Scientist: The target is a branched-chain amino acid transport system substrate-binding protein from Methylobacterium.

Target sequence: MARCWASRATRSRGGDFSSFMLKAQGSGAQVIALANAGSDTINAVKQAAEYGIGRSDKQVIAPLLTYITDVKSLGLTKAQDMYLTEAFYWDYDDRSRAFAEKYFAKMKRMPSASQAAVYSAVLSYLKAIEAAGTDEAGAVMGKLRTMTIDDAVIRNGKLRADGALVHDMLLLQVKKPAESKRDWDFYNVRAVLKGDDVFPKPSDACPLNAKG

Starting binder: SRLERLADALEEELEENDDRDDDEKEQLKEALEAFLASILIVNDEPGEDKPKKVAVIVEMTVVDRGGRRKPRTFLIVITYKNDDDDFEVSIERD

Structure prediction before any mutation:
């Protein structure tokens, strides 16, 4: 199930990105958010670290589509103090850790939020089949729309009629190297945000499109 | 809500800029909706005085009417006015 916003994330880096990073630094902004993905995010964070951008008590970097595997690739020296939002962090609670241990045993790395989301989607689909008593697609989707999804990955999840999966979110901050006690111990959990507080109602789910 | 007011400010800035083609405006709206909650969350977390200014750098691919894929970079500067519910927004394209 594709979300409206995920298909529009960046695919490549333009030549003006470095110019805009410098403009953002010079603008006096206290937060520089990066709405990009993948290698573009990694390169942007490396560039910011080289120039000291986002390394002051007055300015921080917040890459909006960054996974734990990206932080692993960057290393804590470059990634420290950045803010991220994700649905899942392996060390959030006992359920998260239990799932992550099973995943690590097979994959030899901690799951990203996207990899964990695939697990949750399959689990929820199978639960809906069981609840419906059939694997007929219409019946299964009917059950999914009535279920609360609450597993190791997705907390308080509700599938809305507009297709959005509303769920709890985590506000994470990347640890300083001295705070990390093992590999993959990368985040402080700063807040747990309820889906109803951060996902607007269906008329507001795409609020830029709801105005008329 | 603060989310709704930010969305309103962004939409007003997009509509006032007549130089963008309508397909690009729609695609940027969709991309920004994906990040609106995250932008507000990171703006508010410190539990301190709210930042007066947040810069968002957007890298995305825009598809034109002929189906061609064009890379676009936007710099969006959100200025937080004296009360919590008032936003000033500028959008610059490469």
């Amino acid at each position: 199930m594709a979300r409206c916003w995920a298909s529009r994330a960046t695919r490549s880096r333009g030549g003006d990105f470095s110019s805009f990073m410098l403009k953002a630094q010079g603008s006096g902004a206290q937060v520089i958010a990066l709405a990009n993905a993948g290698s573009d995010t990694i390169n942007a964070v490396k560039q910011a670290a080289e120039y000291g951008i986002g390394r002051s008590d007055k300015q921080v970097i917040a890459p909006l589509l960054t996974y734990i595997t990206d932080v692993k690739s960057l290393g804590l020296t470059k990634a420290q103090d950045m803010y991220l939002t994700e649905a899942f962090y392996w060390d959030y609670d006992d359920r998260s850790r239990a799932f992550a241990e099973k995943y690590f045993a097979k994959m030899k790395r901690m799951p990203s939020a996207s990899q964990a989301a695939v697990y949750s989607a399959v689990l929820s689909y199978l639960k809906a089949i069981e609840a419906a008593g059939t694997d007929e697609a219409g019946a299964v989707m009917g059950k999914l729309r009535t279920m609360t999804i609450d597993d190791a990955v997705i907390r308080n999840g509700k599938l809305r009629a507009d297709g959005a999966l509303v769920h709890d979110m985590l506000l994470l901050q990347v640890k300083k190297p001295a705070e990390s006690k093992r590999d993959w111990d990368f985040y402080n959990v700063r807040a747990v945000l309820k889906g109803d507080d951060v996902f607007p109602k269906p008329s507001d789910a795409c609020p830029l499109n709801a105005k008329g | 809500s603060r989310l709704e007011r930010l969305a309103d400010a962004l939409e007003e800035e997009l509509e006032e800029n007549d130089d963008r083609d309508d397909d690009e405006k729609e695609q940027l709206k969709e991309a920004l909706e994906a990040f609106l909650a995250s932008i507000l969350i990171v703006n508010d977390e410190p539990g301190e005085d709210k930042p007066k200014k947040v810069a968002v750098i957007v890298e995305m691919t825009v598809v034109d009417r002929g189906g061609r894929r064009k890379p676009r970079t936007f710099l969006i500067v959100i200025t937080y006015k004296n009360d919590d519910d008032d936003f000033e927004v500028s959008i610059e394209r490469d």

All structures and binding outcomes here are computed predictions, with no measurements behind them.

What does D94N do at the binder's C-terminus?

Colleague: Predicted binding is essentially unchanged. Asn94 replaces a like-charge encounter with target Asp16 with a hydrogen bond, but loses contact with target Phe20, so the effects may cancel. The starting binder remains the current lead.

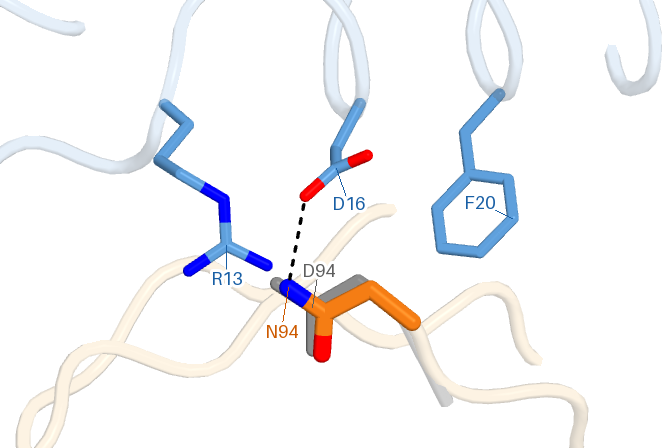
D94N near target Arg13, Asp16 and Phe20, with the old side chain gray, the new one orange and target residues blue. Throughout, dashed lines are the polar contacts of just the one model drawn; a bond that most other predictions lack is treated as absent in the text.

Scientist: What about A37D+E45L+I57K, in helix 2 and strand 1?

Colleague: It underperforms in silico. Lys57 keeps the backbone pairing but loses target Leu34 and brings a charge against nonpolar Phe17, Phe20 and Met21, which is probably costly. Asp37 only grazes target Val198, and Leu45 trades target Arg190 for Val31. Any of the three could contribute.

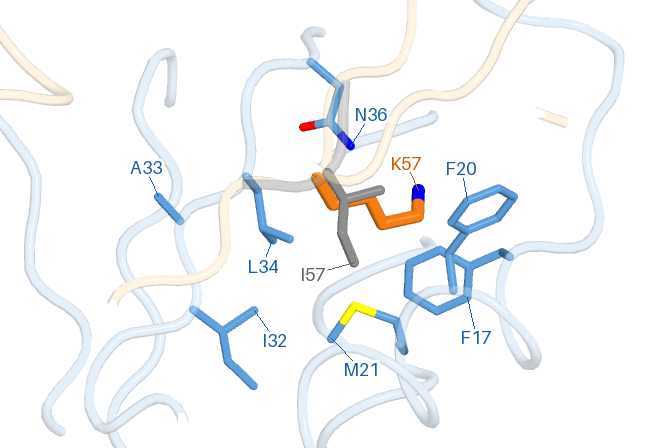
I57K among target Phe17, Phe20, Met21 and Leu34.

Scientist: And I41A, in helix 2?

Colleague: It is predicted to bind more tightly and becomes the current lead. Ile41 lay against target Thr85, Leu171, Leu193 and Val198, whereas Ala41 meets Asp197. The binder shifts, bringing its Ala9 and Leu10 onto target Trp5 and its Arg20 into a salt bridge with target Asp40. The smaller side chain may let it settle better.

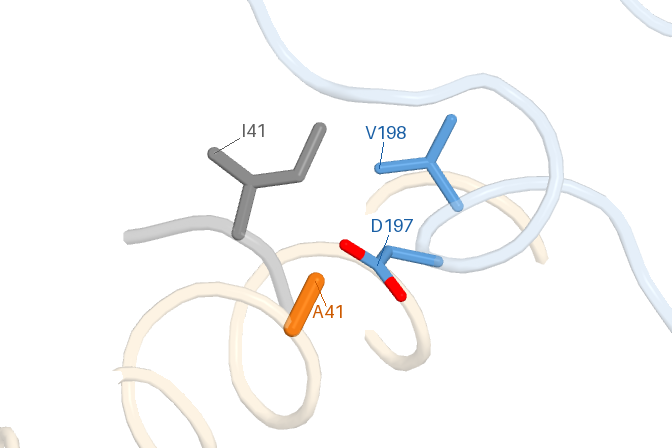
I41A near target Asp197 and Val198, with the old binder overlaid on the new pose.

Scientist: How does E16K+K52L+R93E fare, across helix 1 and strands 1 and 3?

Colleague: Predicted binding is reduced. Arg93 made backbone hydrogen bonds with target Thr10 and Ser12, which Glu93 lacks in the shifted pose. That loss is a plausible cause, though not isolated. Leu52 keeps its backbone bond to target Gln30, and binder position 16 had little contact to lose.

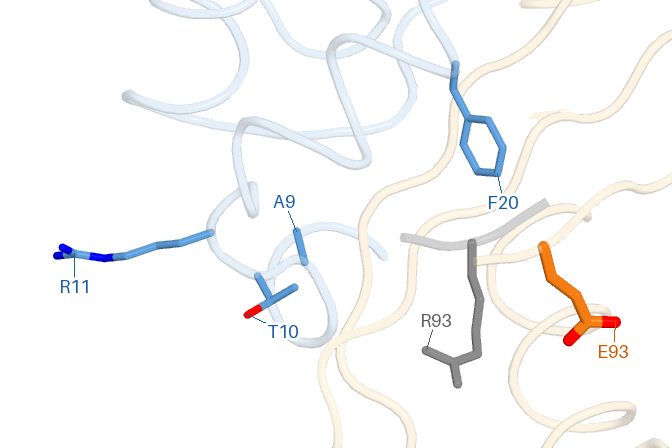
R93E near target Ala9, Thr10, Arg11 and Phe20.

Scientist: What does the terminal D94N do with I41A present?

Colleague: Here it is predicted to bind more weakly. The residue leaves target Gly15 for Phe20 and a hydrogen bond to Asp16, while the binder moves and sheds the Trp5 and Asp40 contacts that came with I41A. A substitution's effect can depend on its background.

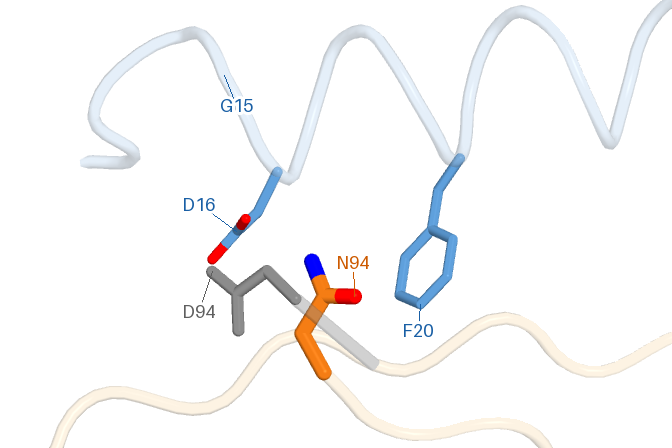
D94N beside target Gly15, Asp16 and Phe20.

Scientist: What about E24K+A37G+E92F, in helix 2 and strand 3?

Colleague: Predicted binding is greatly reduced. Phe92 still touches target Phe20 but cannot make glutamate's salt bridge to target Lys23. Gly37 loosens contact with target Val198 and may destabilize the helix, while Lys24 only brushes target Ala37. Their effects cannot be separated.

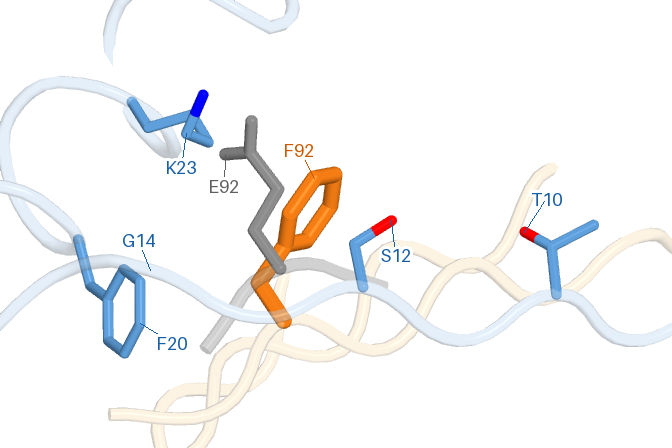
E92F near target Ser12, Phe20 and Lys23.

Scientist: And A9F+E13F+F74Y, in helix 1 and strand 2?

Colleague: This trial underperforms in silico. Binder Ala9 and Glu13 both touched target Trp5. Neither phenylalanine does, perhaps because the rings fit poorly, and Phe9 meets target Ala6 instead. Binder position 74 stays peripheral.

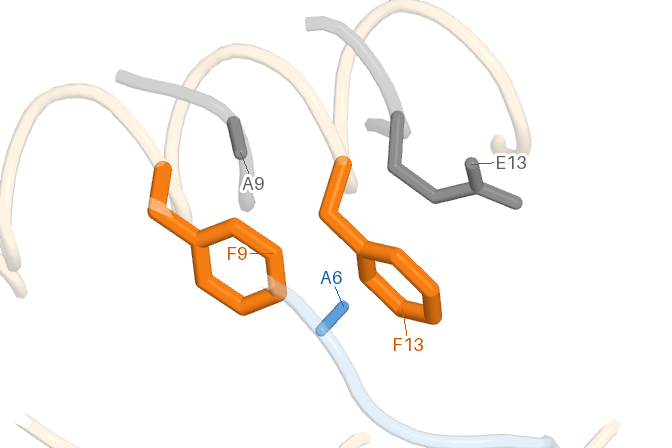
A9F+E13F near target Ala6, with the old binder overlaid on the new pose.

Scientist: What happens with E59Y, in strand 1?

Colleague: It is predicted to bind far more weakly. Tyr59 keeps the backbone pairing with target Ala35 and removes a like charge beside target Asp40, but loses the hydrogen bond to target Asn36. Binder Arg20 also loses its salt bridge. This polar spot may suit a slimmer hydrogen-bonding side chain.

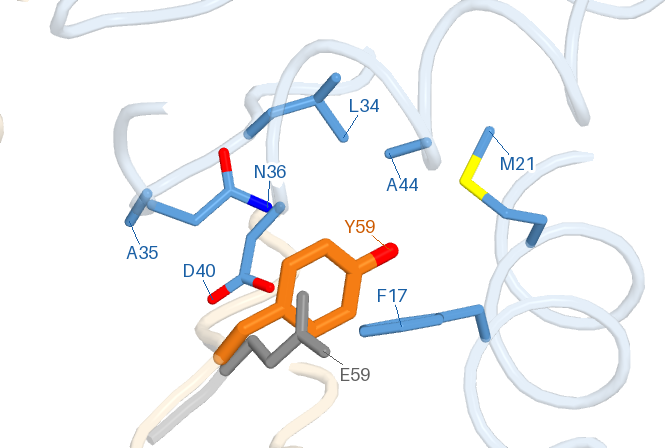
E59Y among target Phe17, Ala35, Asn36 and Asp40.

Scientist: And P51E, in the loop before strand 1?

Colleague: Predicted binding stays about level, and the current lead stands. Either residue only skims target Gln30. The pose shifts, with binder Ser38 gaining target Thr85 and binder Ile39 gaining target Leu64. The Trp5 and Asp40 contacts that came with I41A disappear, so they seem replaceable.

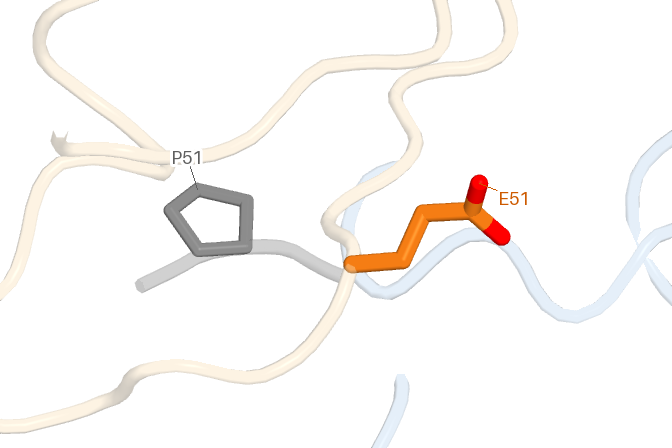
P51E with the old binder overlaid on the new pose and no target residue close enough to draw.

Scientist: How about I57V+E59Q+N82D, in strand 1 and a loop?

Colleague: It underperforms by a wide margin in silico. The shorter Val57 no longer reaches target Ile32 and Leu34, which may weaken hydrophobic packing. Gln59 retains the hydrogen bond to target Asn36, though its lost charge could matter. Binder position 82 has no stable contact before or after.

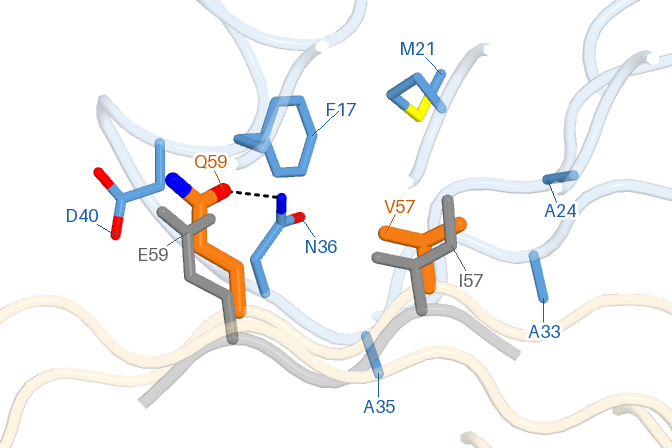
I57V+E59Q near target Phe17, Met21, Asn36 and Asp40.

Scientist: What does E45D+P46A+G47T do, where helix 2 runs into a loop?

Colleague: Predicted binding is improved, making this the current lead. None of these positions had a lasting contact in the previous lead. Now Asp45 forms a hydrogen bond with target Tyr83 and a salt bridge with target Arg190, Ala46 rests against that tyrosine, and Thr47 meets target Gln30. Binder Ala31 and Phe35 also reach target Trp5 as the pose shifts. Removing proline may help the helix end settle, but the credit belongs to the set.

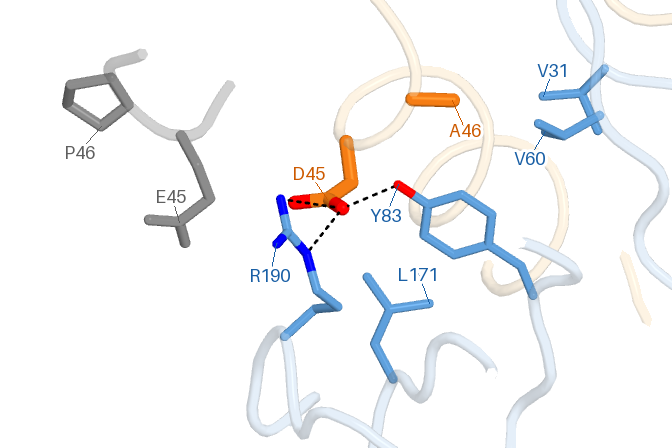
E45D+P46A near target Tyr83, Leu171 and Arg190, with the old binder overlaid on the new pose.

Scientist: And V42I+E59Q+I76A, in helix 2 and strands 1 and 2?

Colleague: Predicted binding is sharply reduced. Ile42 keeps target Val31 but loses Tyr83 and Leu171, and Gln59 keeps its bond to target Asn36 but loses Ser12. Binder position 76 makes no steady contact, though alanine there might weaken the fold. No single cause is isolated.

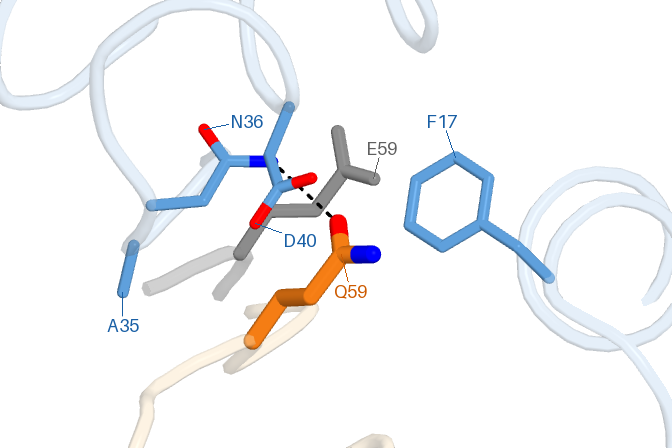
E59Q near target Phe17, Asn36 and Asp40, with the old binder overlaid on the new pose.

Scientist: What about L3Q, in helix 1?

Colleague: It makes little difference to predicted binding and is not kept. Leu3 hardly reached target Asp197, while Gln3 hydrogen-bonds to its backbone. Such a peripheral bond may gain little over bonding to water.

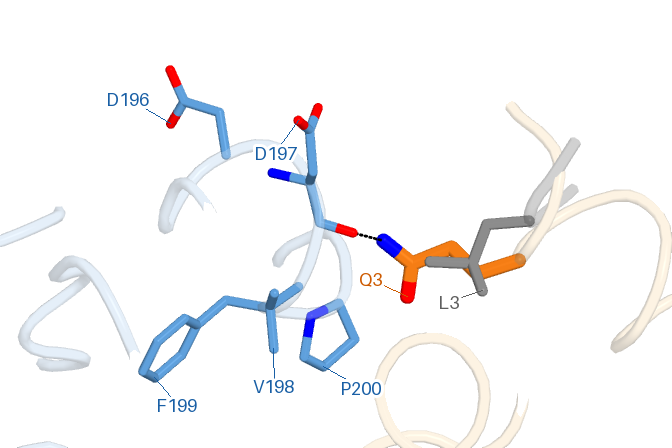
L3Q near target Asp197, Val198 and Pro200.

Scientist: And A34G, within helix 2?

Colleague: The binder is predicted to bind more weakly. A faint contact with target Pro200 gives way to one with Met1, and farther along, binder Asp45 loses its salt bridge to target Arg190. Glycine may loosen the helix that positions it.

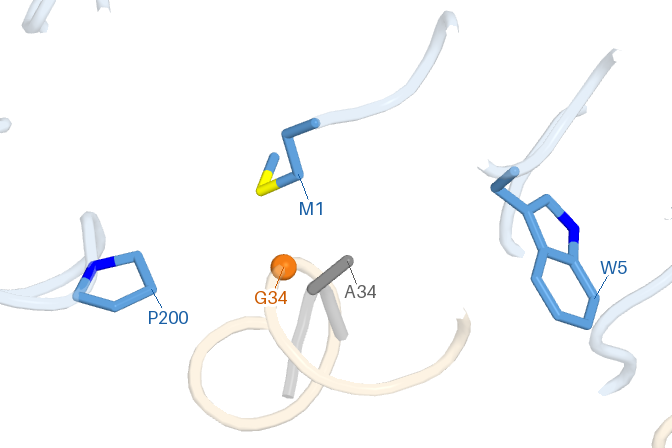
A34G near target Met1, Trp5 and Pro200.

Scientist: How does S38R fare in the same helix?

Colleague: Predicted binding is about unchanged, so serine stays. Arginine preserves the hydrogen bond to target Thr85 and also leans against it, suggesting room for a longer polar side chain without a clear benefit.

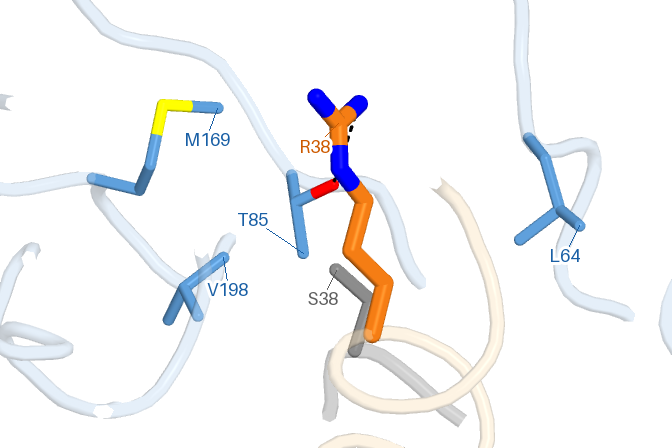
S38R among target Leu64, Thr85, Met169 and Val198.

Scientist: What about T73E, in strand 2?

Colleague: It underperforms heavily in silico. Glu73 still touches target Phe20 and adds a hydrogen bond to target Ser18, but the binder shifts, its Ala31 and Phe35 leave target Trp5, and Phe35 also leaves target Leu65. That lost packing may outweigh the new bond.

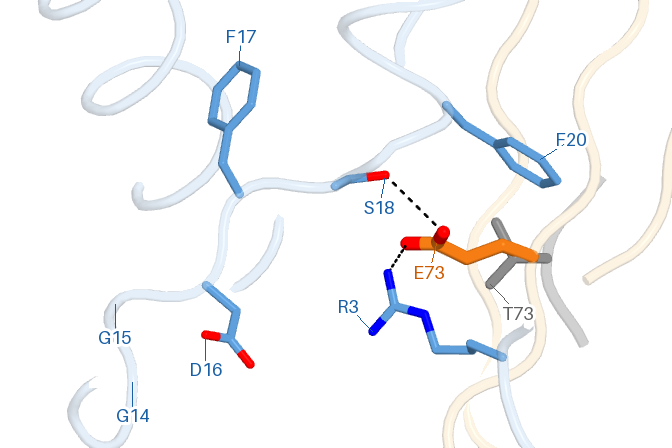
T73E near target Asp16, Ser18 and Phe20.

Scientist: And I57V+M60L+L75M, in strands 1 and 2?

Colleague: This trial is predicted to bind much more weakly. Val57 loses target Met21 and Leu34, and Leu60 loses target Trp5, although Met75 adds target Ala24. Thinner hydrophobic packing in the shifted pose is a likely reason, with each substitution's share unknown.

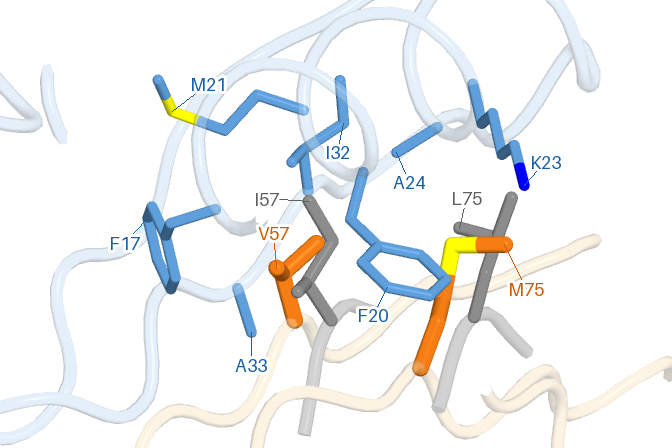
I57V+L75M among target Phe17, Phe20, Met21, Lys23 and Ala24.

Scientist: Which design is best overall?

Colleague: The one carrying I41A+E45D+P46A+G47T, which is predicted to bind far more tightly than the start and has a confidently modelled interface.

Final binder: SRLERLADALEEELEENDDRDDDEKEQLKEALEAFLASILAVNDDATEDKPKKVAVIVEMTVVDRGGRRKPRTFLIVITYKNDDDDFEVSIERD

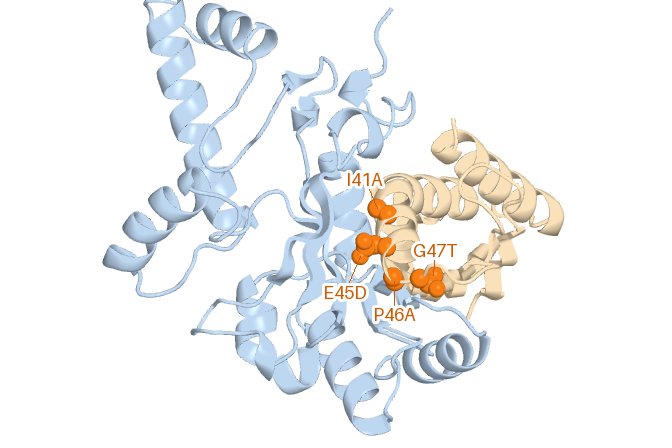
The final complex, with the target pale blue, the binder pale orange and side chains that differ from the start as orange spheres.

Scientist: What does this target want from a binder?

Colleague: The predictions favor a strand, binder residues 53 to 59, whose backbone pairs with target Gln30 to Ala35. On it, hydrophobic Ile57 covers target Phe17, Phe20, Met21 and Leu34, and Glu59 hydrogen-bonds to target Ser12 and Asn36. Alongside, binder Thr73 and Leu75 meet target Phe20, and acidic Glu92 pairs with target Lys23.

In helix 2, they favor a small residue at 41 and the Asp45, Ala46 and Thr47 ending, which engages target Tyr83, Arg190 and Gln30. Binder Phe35 and Val42 supply nonpolar contacts, while position 38 accepts serine or arginine as a partner for target Thr85.

The predictions disfavor glycine at binder position 34, tyrosine at 59 and glutamate at 73. Valine or lysine at 57 and glutamine at 59 also look unfavorable, though they appear only in combinations. An added hydrogen bond does not ensure tighter predicted binding, so judge each substitution by how the whole binder sits.